Side-chain changes in a minibinder against a carrier domain protein

A phenylalanine in a loop was the only aromatic residue at the target site, among aliphatic side chains and many acidic ones. The target was a carrier domain-containing protein from Pseudomonadota, possibly one domain of a larger chain.

Target sequence: MGAADFDQTEDVVRAVLVEVLALDADRAAGFTADTGLFGSLPELDSMAVAGLLTALEDRLDIIIDDDEVDGEMLESFGALVAFVERKLAAK

Starting minibinder, 67 residues: SAAEDFEALSIFLEYVLEHRKAHGRVPTLSEGVRVANERIAAAGLEPYTEDQLEPLYDFLKRQAEAQ

Structure prediction before any mutation:
């Protein structure tokens, strides 16, 4: 039932993005897997990335090691959700 | 542009990881930013300031040291 878990993770990641970046909730509700994040979402600058990762660790009770942080996970909403899914599955 | 910003960030992240794998520790902030910016500029991209990267660098360093 990975699709149901993915949807739940997607909703949590969306909520964290809204909170950390003070995004309009309606705008964030429209995010799809292809929605660009770093470089595309002006609120997510290099400084905000640190806050985002910290918030994900806190809200989801996961640990993000330095060797897991790369540009691929920050490229798109779908990539970030997939990364978080992998971390949750490994708990 | 979005693609250019993404590529530049990726260069920084890759160097910090490369340095840790080679030396067992992340670079200093100044060295990490200096080397990443040389590579970013060589790729024709806009370099970062240390202030722009410091929070992400601090996160990476904390995570590396927590292992």
């Amino acid at each position: 039932m990975g699709a149901a878990d993915f949807d739940q993770t997607e909703d949590v990641v969306r909520a964290v993005l809204v909170e950390v970046l003070a995004l309009d909730a309606d705008r964030a509700a429209g995010f799809t897997a292809d929605t660009g994040l770093f470089g595309s979402l002006p609120e997510l600058d290099s400084m905000a990335v640190a806050g985002l990762l910290t918030a994900l660790e806190d809200r989801l009770d996961i640990i993000i090691d330095d060797d897991e942080v790369d540009g691929e996970m920050l490229e798109s909403f779908g990539a970030l959700v997939a990364f978080v899914e992998r971390k949750l599955a490994a708990k | 542009s979005a693609a250019e910003d993404f590529e530049a960030l990726s260069i920084f992240l890759e160097y910090v990881l490369e340095h840790r794998k080679a030396h067992g520790r992340v670079p200093t902030l100044s060295e990490g930013v200096r080397v990443a910016n040389e590579r970013i500029a060589a790729a024709g991209l806009e370099p970062y300031t240390e202030d722009q990267l410091e929070p992400l660098y601090d996160f990476l360093k904390r995570q590396a040291e927590a292992q």

All structures and binding effects described here were predicted by computation, and none was measured. The binder met the target mainly through helices 1 and 3. Each mutant changed the binder and was compared with the baseline, the best design up to that point.

Leu56→Thr ranked far lower than the starting design. In helix 3, the leucine had lightly brushed the target's Ser46, Val49, Ala50 and Leu53, and with threonine no reliable complex was predicted. A short, polar, β-branched side chain probably suited neither the helix nor this largely nonpolar patch.

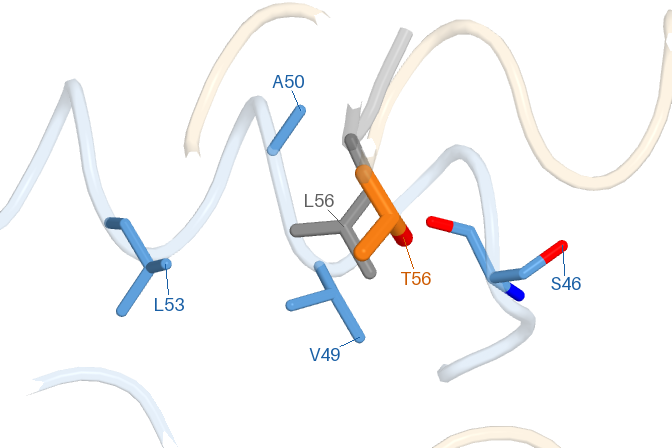
Leu56→Thr overlaid on the baseline pose near Val49 and Leu53, with the old side chain gray, the new one orange and target residues blue. In every panel, a dashed line is a polar contact in that particular model; only those that persist from model to model count as bonds in the text.

Arg20→Tyr also ranked far lower. The arginine, in helix 1, had formed a salt bridge with the target's Asp66. Tyrosine offered no positive charge, which may explain why the mutant could not be docked with confidence.

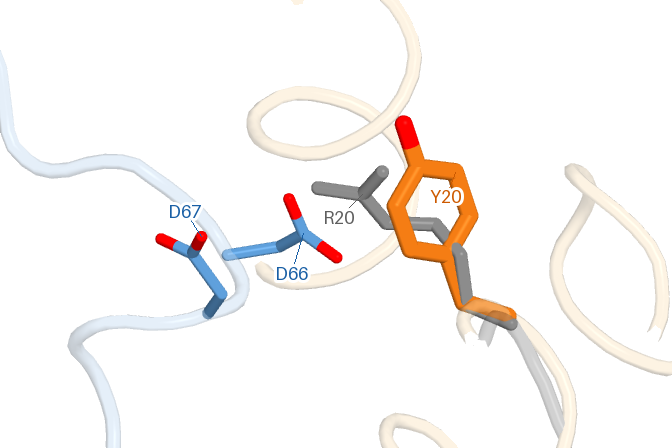
Arg20→Tyr overlaid on the baseline pose beside target Asp66 and Asp67.

Asp5→Ala ranked far higher and became the baseline. Either side chain at this helix 1 position only grazed the target's Phe38 and Gly39, but binder residues Phe6, Tyr48 and Leu56 gained contacts with target Glu72, Ser46 and Val49, respectively. Alanine plausibly helped by favoring the helix and removing a negative charge near an acidic target.

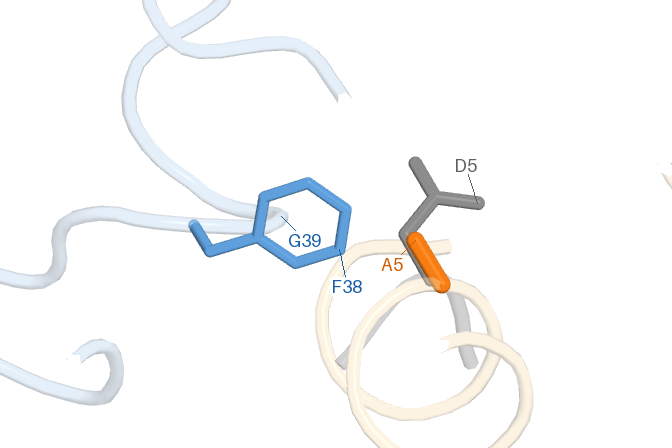
Asp5→Ala beside target Phe38 and Gly39.

With Leu13→Val, the design ranked far lower than the new baseline. Leucine had reached from helix 1 to the target's Val69 and Asp70, whereas valine left the binding mode uncertain. It may have been too short to span the gap.

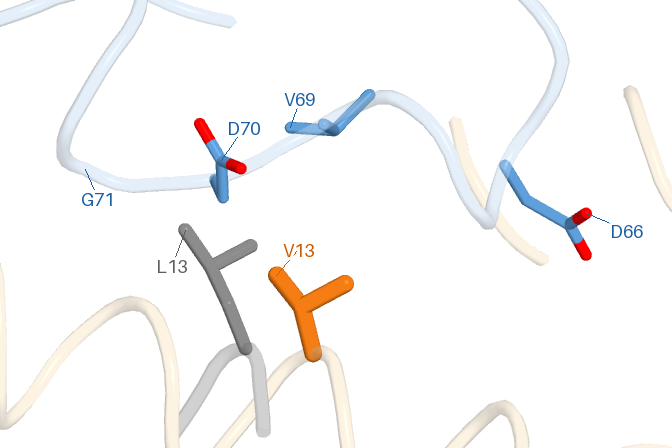
Leu13→Val with target Asp66, Val69, Asp70 and Gly71.

The Leu9→Tyr mutant ranked much lower. This helix 1 leucine had rested against the target's Phe38, and no dependable arrangement emerged without it. The space probably could not accommodate a larger ring tipped with a hydroxyl.

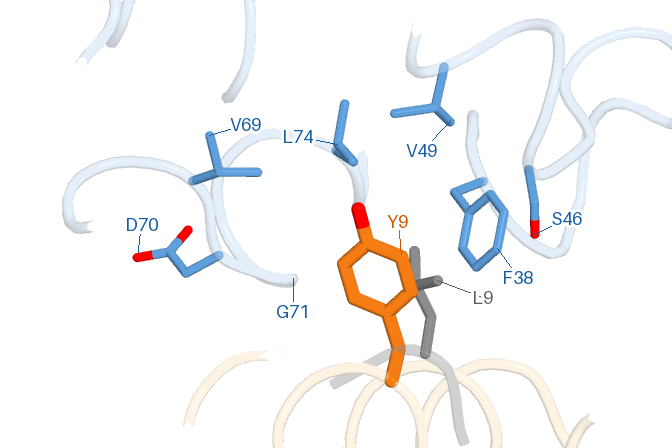
Leu9→Tyr among target residues including Phe38, Val49 and Leu74.

Ala2→Tyr ranked far lower as well. Near the start of helix 1, the alanine had sat against the target's Gly39 and Ser40. The mutant had no convincing placement, suggesting little room beside that loop.

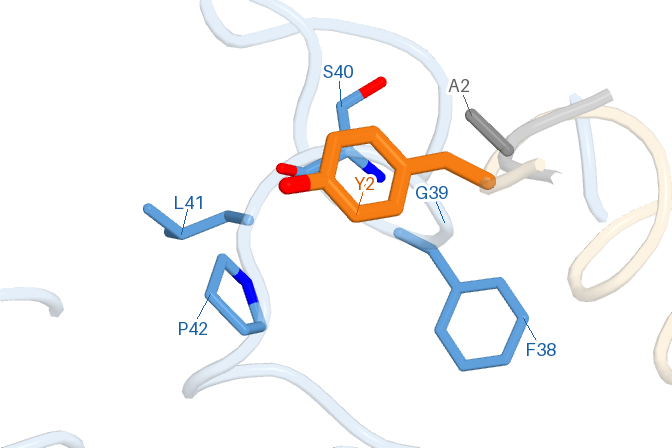
Ala2→Tyr overlaid on the baseline pose along the target loop from Phe38 to Pro42.

Asp51→Leu sent the design far lower in the ranking. Both side chains, in helix 3, merely skimmed the target's Met47, while the binder's Leu56 lost its contact with target Val49. The added hydrophobic surface bought no new packing, though the contacts did not explain so large a drop.

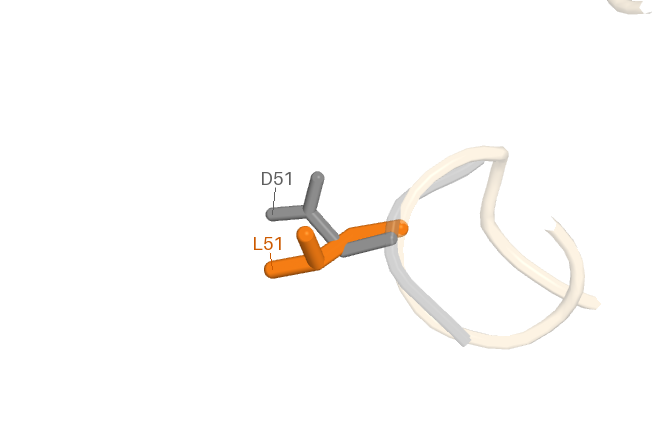
Asp51→Leu, with no target residue close enough to be drawn.

Arg62→Ser likewise ranked far lower. The arginine's slight contact from helix 3 to the target's Thr54 disappeared, and binder Tyr48 and Leu56 no longer leaned on target Ser46 and Val49. Even a peripheral positive charge may have been useful against this acidic protein.

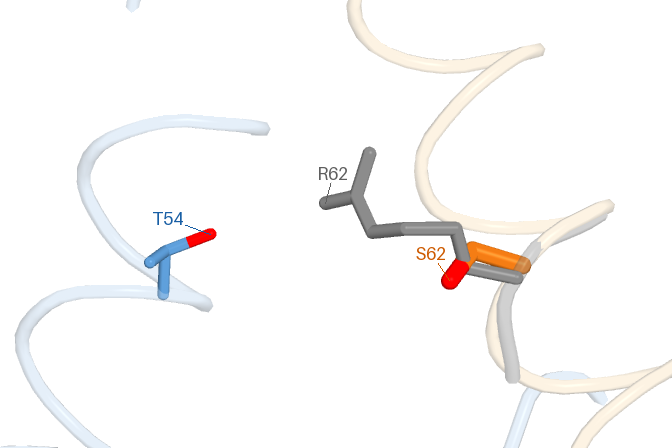
Arg62→Ser near target Thr54.

Tyr57→His ranked higher and was carried forward with Ala5. Neither residue at this helix 3 position touched the target consistently, and binder Arg20 and Pro55 lost their packing against target Asp66 and Met47, respectively. The contacts did not account for the gain.

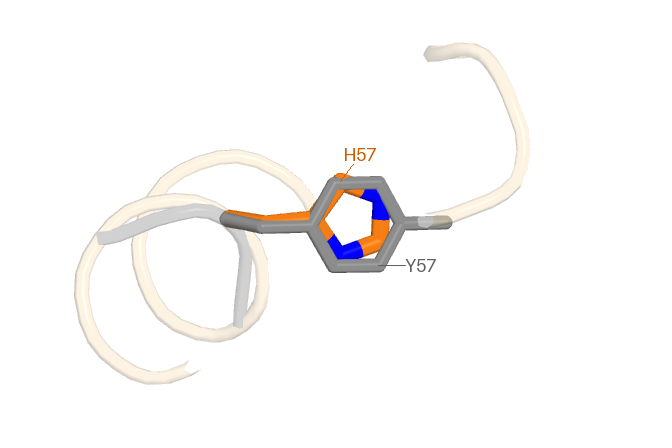
Tyr57→His, with no target residue near enough to appear.

Against that baseline, Ala64→Asn ranked far lower. Alanine, late in helix 3, had tucked against the target's Asp66, but asparagine made no lasting contact. Among other shifts, binder Arg62 gained a salt bridge to target Glu57, while binder Gln63 lost its hydrogen bond to it. Asparagine, larger and less suited to a helix, perhaps changed how this end was seated.

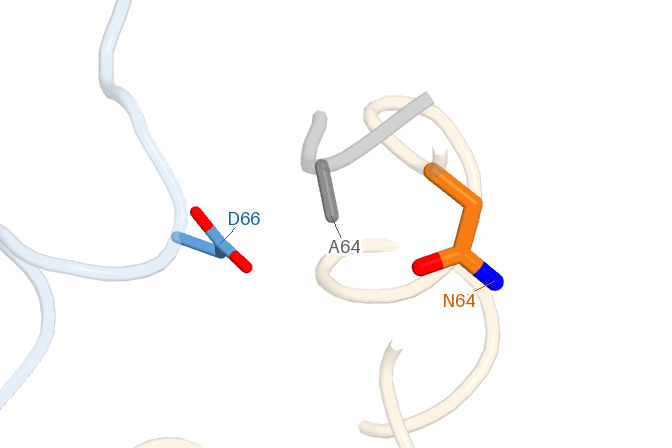
Ala64→Asn beside target Asp66.

Leu56→Ile ranked much lower. Packing against the target's Val49 faded to a glancing touch, although binder Pro55 regained contact with target Met47. Isoleucine is as hydrophobic as leucine, so the β-branching it shares with threonine seemed a likelier common problem than polarity.

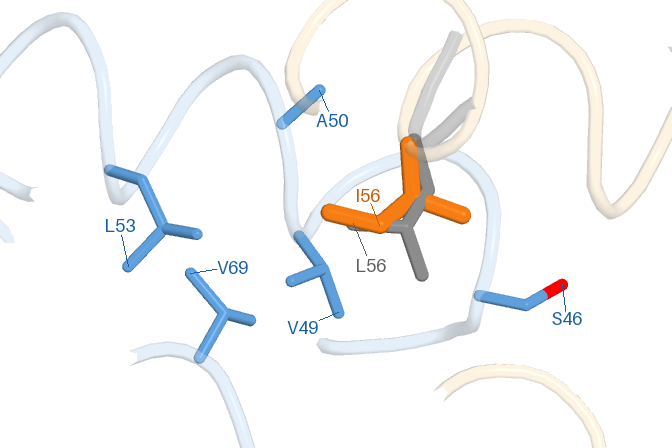
Leu56→Ile facing target Ser46, Val49, Ala50, Leu53 and Val69.

For Gln67→Glu, the rank was far lower. The binder's terminal glutamine had lain against the target's Asp65 and hydrogen-bonded to its Asp66. Glutamate, similar in shape but unable to donate that bond, put a negative charge near Asp66 and was presumably repelled.

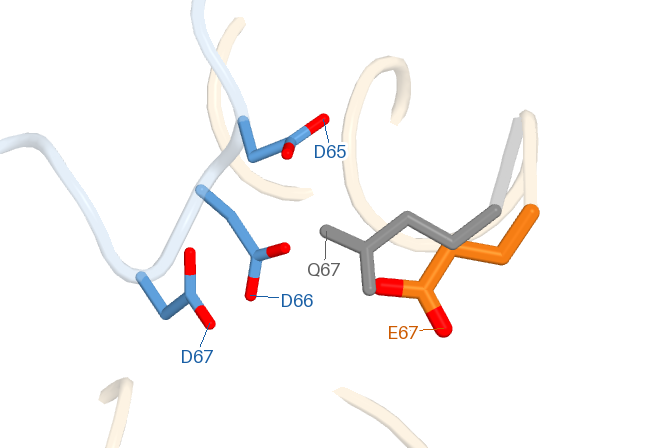
Gln67→Glu near target Asp65, Asp66 and Asp67.

Leu13→Phe ranked far lower too. The ring kept the contacts with the target's Val69 and Asp70 and extended to its Gly71 and Leu74, but binder Leu56 lost its packing with target Val49. Taken with the valine mutant, this suggested a space sized for leucine, where extra contacts could cost fit elsewhere.

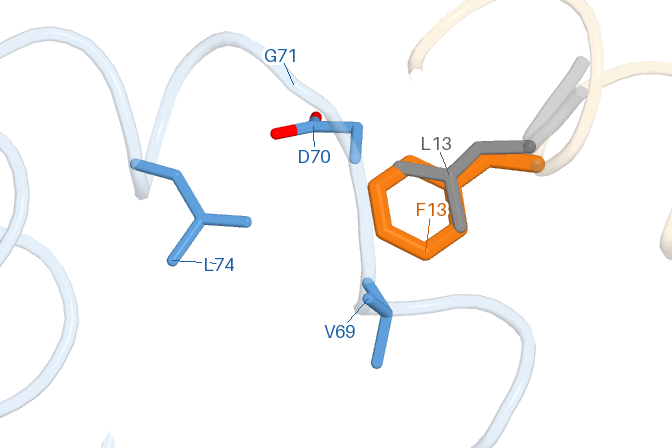
Leu13→Phe with target Val69, Asp70, Gly71 and Leu74.

The Ala5→Gly mutant ranked far lower. Glycine still brushed the target's Phe38 but no longer reached its Gly39. So faint a contact may have mattered less than glycine's tendency to loosen a helix.

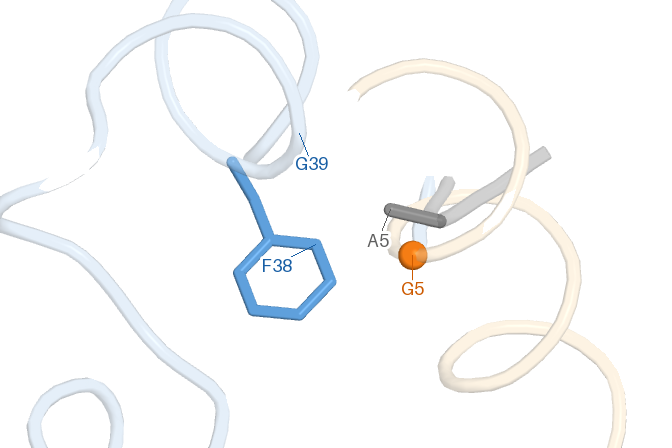
Ala5→Gly beside target Phe38 and Gly39.

At the same position, Ala5→Tyr ranked much lower. Alanine's light touch on the target loop gave way to an uncertain complex. Since alanine outranked aspartate, glycine and tyrosine, the position appeared to need a small, neutral helix former.

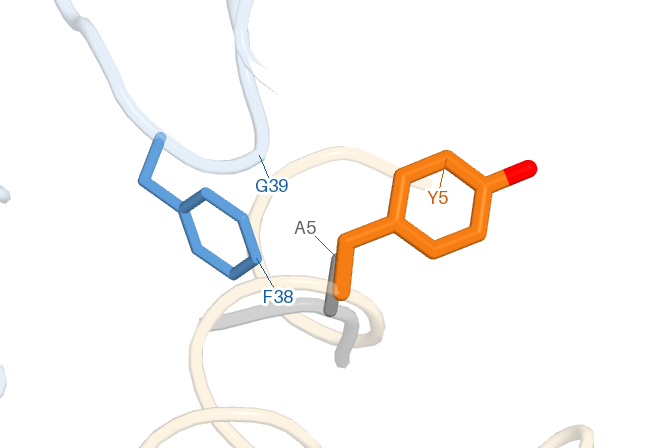
Ala5→Tyr next to target Phe38 and Gly39.

Ala2→Gln produced a far lower rank. Where alanine had nestled against the target's Gly39 and Ser40, glutamine yielded no trustworthy docking. A flexible side chain thus fared as poorly as tyrosine, again pointing to limited room.

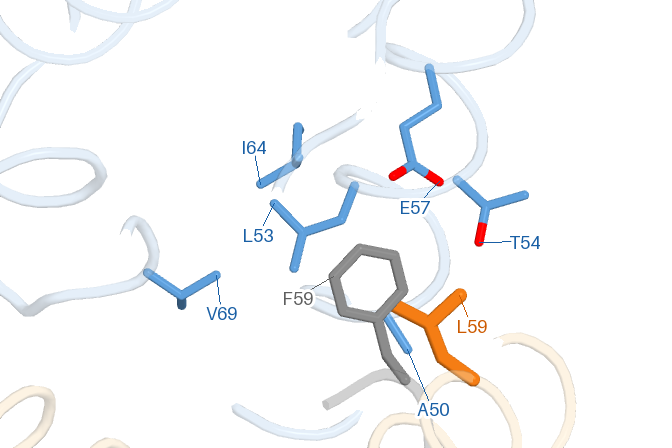
Ala2→Gln overlaid on the baseline pose near target Gly39, Ser40 and Leu41.

Phe59→Leu ranked far lower. From helix 3, the ring had lain across the target's Leu53 and Glu57, and with leucine the binder's placement was unresolved. A broad, flat face probably covered that target helix better.

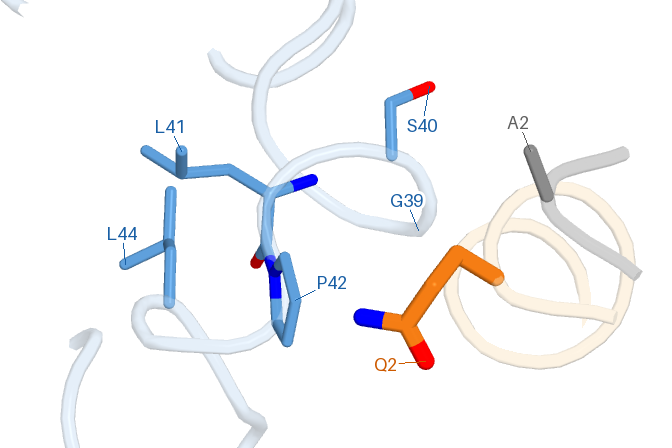
Phe59→Leu among target residues including Leu53, Glu57 and Ile64.

With Leu60→Tyr, the design again ranked far lower. The leucine, in helix 3, had fitted against the target's Asp66 and Val69. The mutant gave no reliable complex, perhaps because the rigid ring crowded those residues.

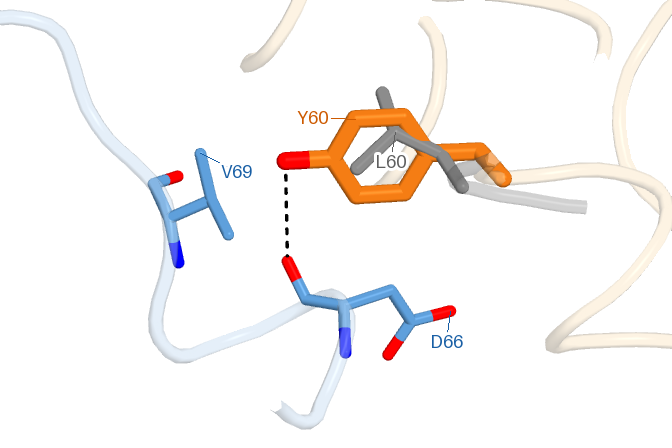
Leu60→Tyr beside target Asp66 and Val69.

Phe6→Leu ranked higher and was kept. In helix 1, leucine retained contact with the target's Gly71 and Glu75 while trading its Glu72 for its Phe38. Binder Ala5 also settled against Phe38, and binder Arg20 recovered its packing with target Asp66. The smaller side chain may have let the helix sit closer.

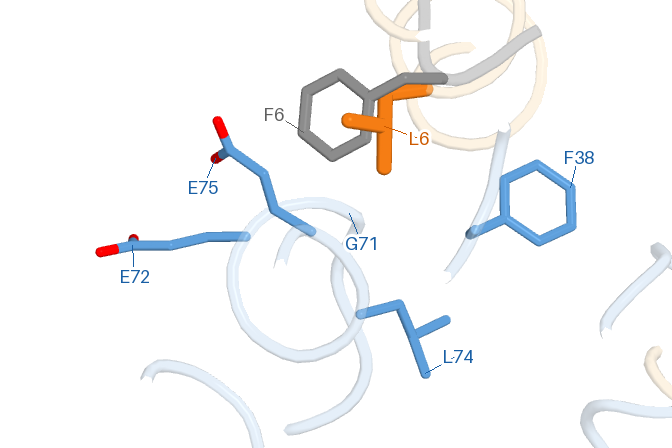
Phe6→Leu with target Phe38, Gly71, Glu72, Leu74 and Glu75.

The best design overall carried Asp5→Ala/Phe6→Leu/Tyr57→His. It ranked far higher than the start, and its interface was predicted with confidence.

Final sequence: SAAEALEALSIFLEYVLEHRKAHGRVPTLSEGVRVANERIAAAGLEPYTEDQLEPLHDFLKRQAEAQ

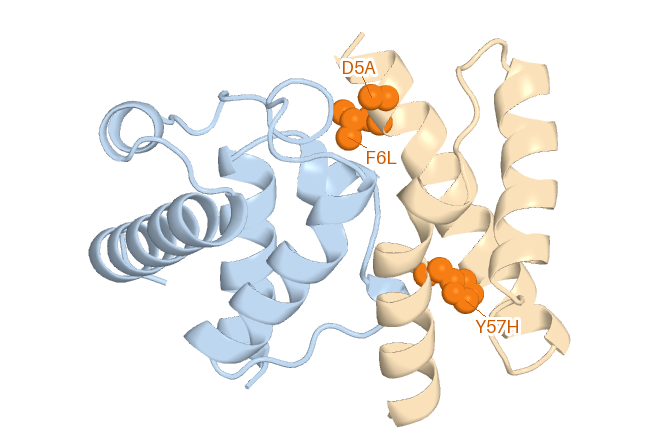
The whole final complex, with the target pale blue, the binder pale orange and side chains that differ from the start as orange spheres.

The predictions favored a closely fitted hydrophobic face on the binder. On helix 1, that meant small alanines at positions 2 and 5 beside the target loop, Leu6 and Leu9 against the target's Phe38, and Leu13 against its Val69. On helix 3, it meant Leu56 on the target's Val49, aromatic Phe59 over its Leu53, and Leu60 on its Val69. His57 was preferred for reasons that remained unclear.

Around the target's acidic run from Asp65 to Asp67, the predictions favored a positive Arg20, neutral hydrogen-bonding Gln63 and Gln67, and a compact Ala64 on the binder. They disfavored removing the arginines at binder positions 20 and 62, negative charge at 5 or 67, glycine at 5, β-branching at 13 or 56, and bulkier side chains at 2, 5, 9, 13, 60 or 64. Leucine in place of the binder's peripheral Asp51 was also disfavored, so neither removing negative charge nor adding hydrophobic surface was enough by itself to improve predicted binding.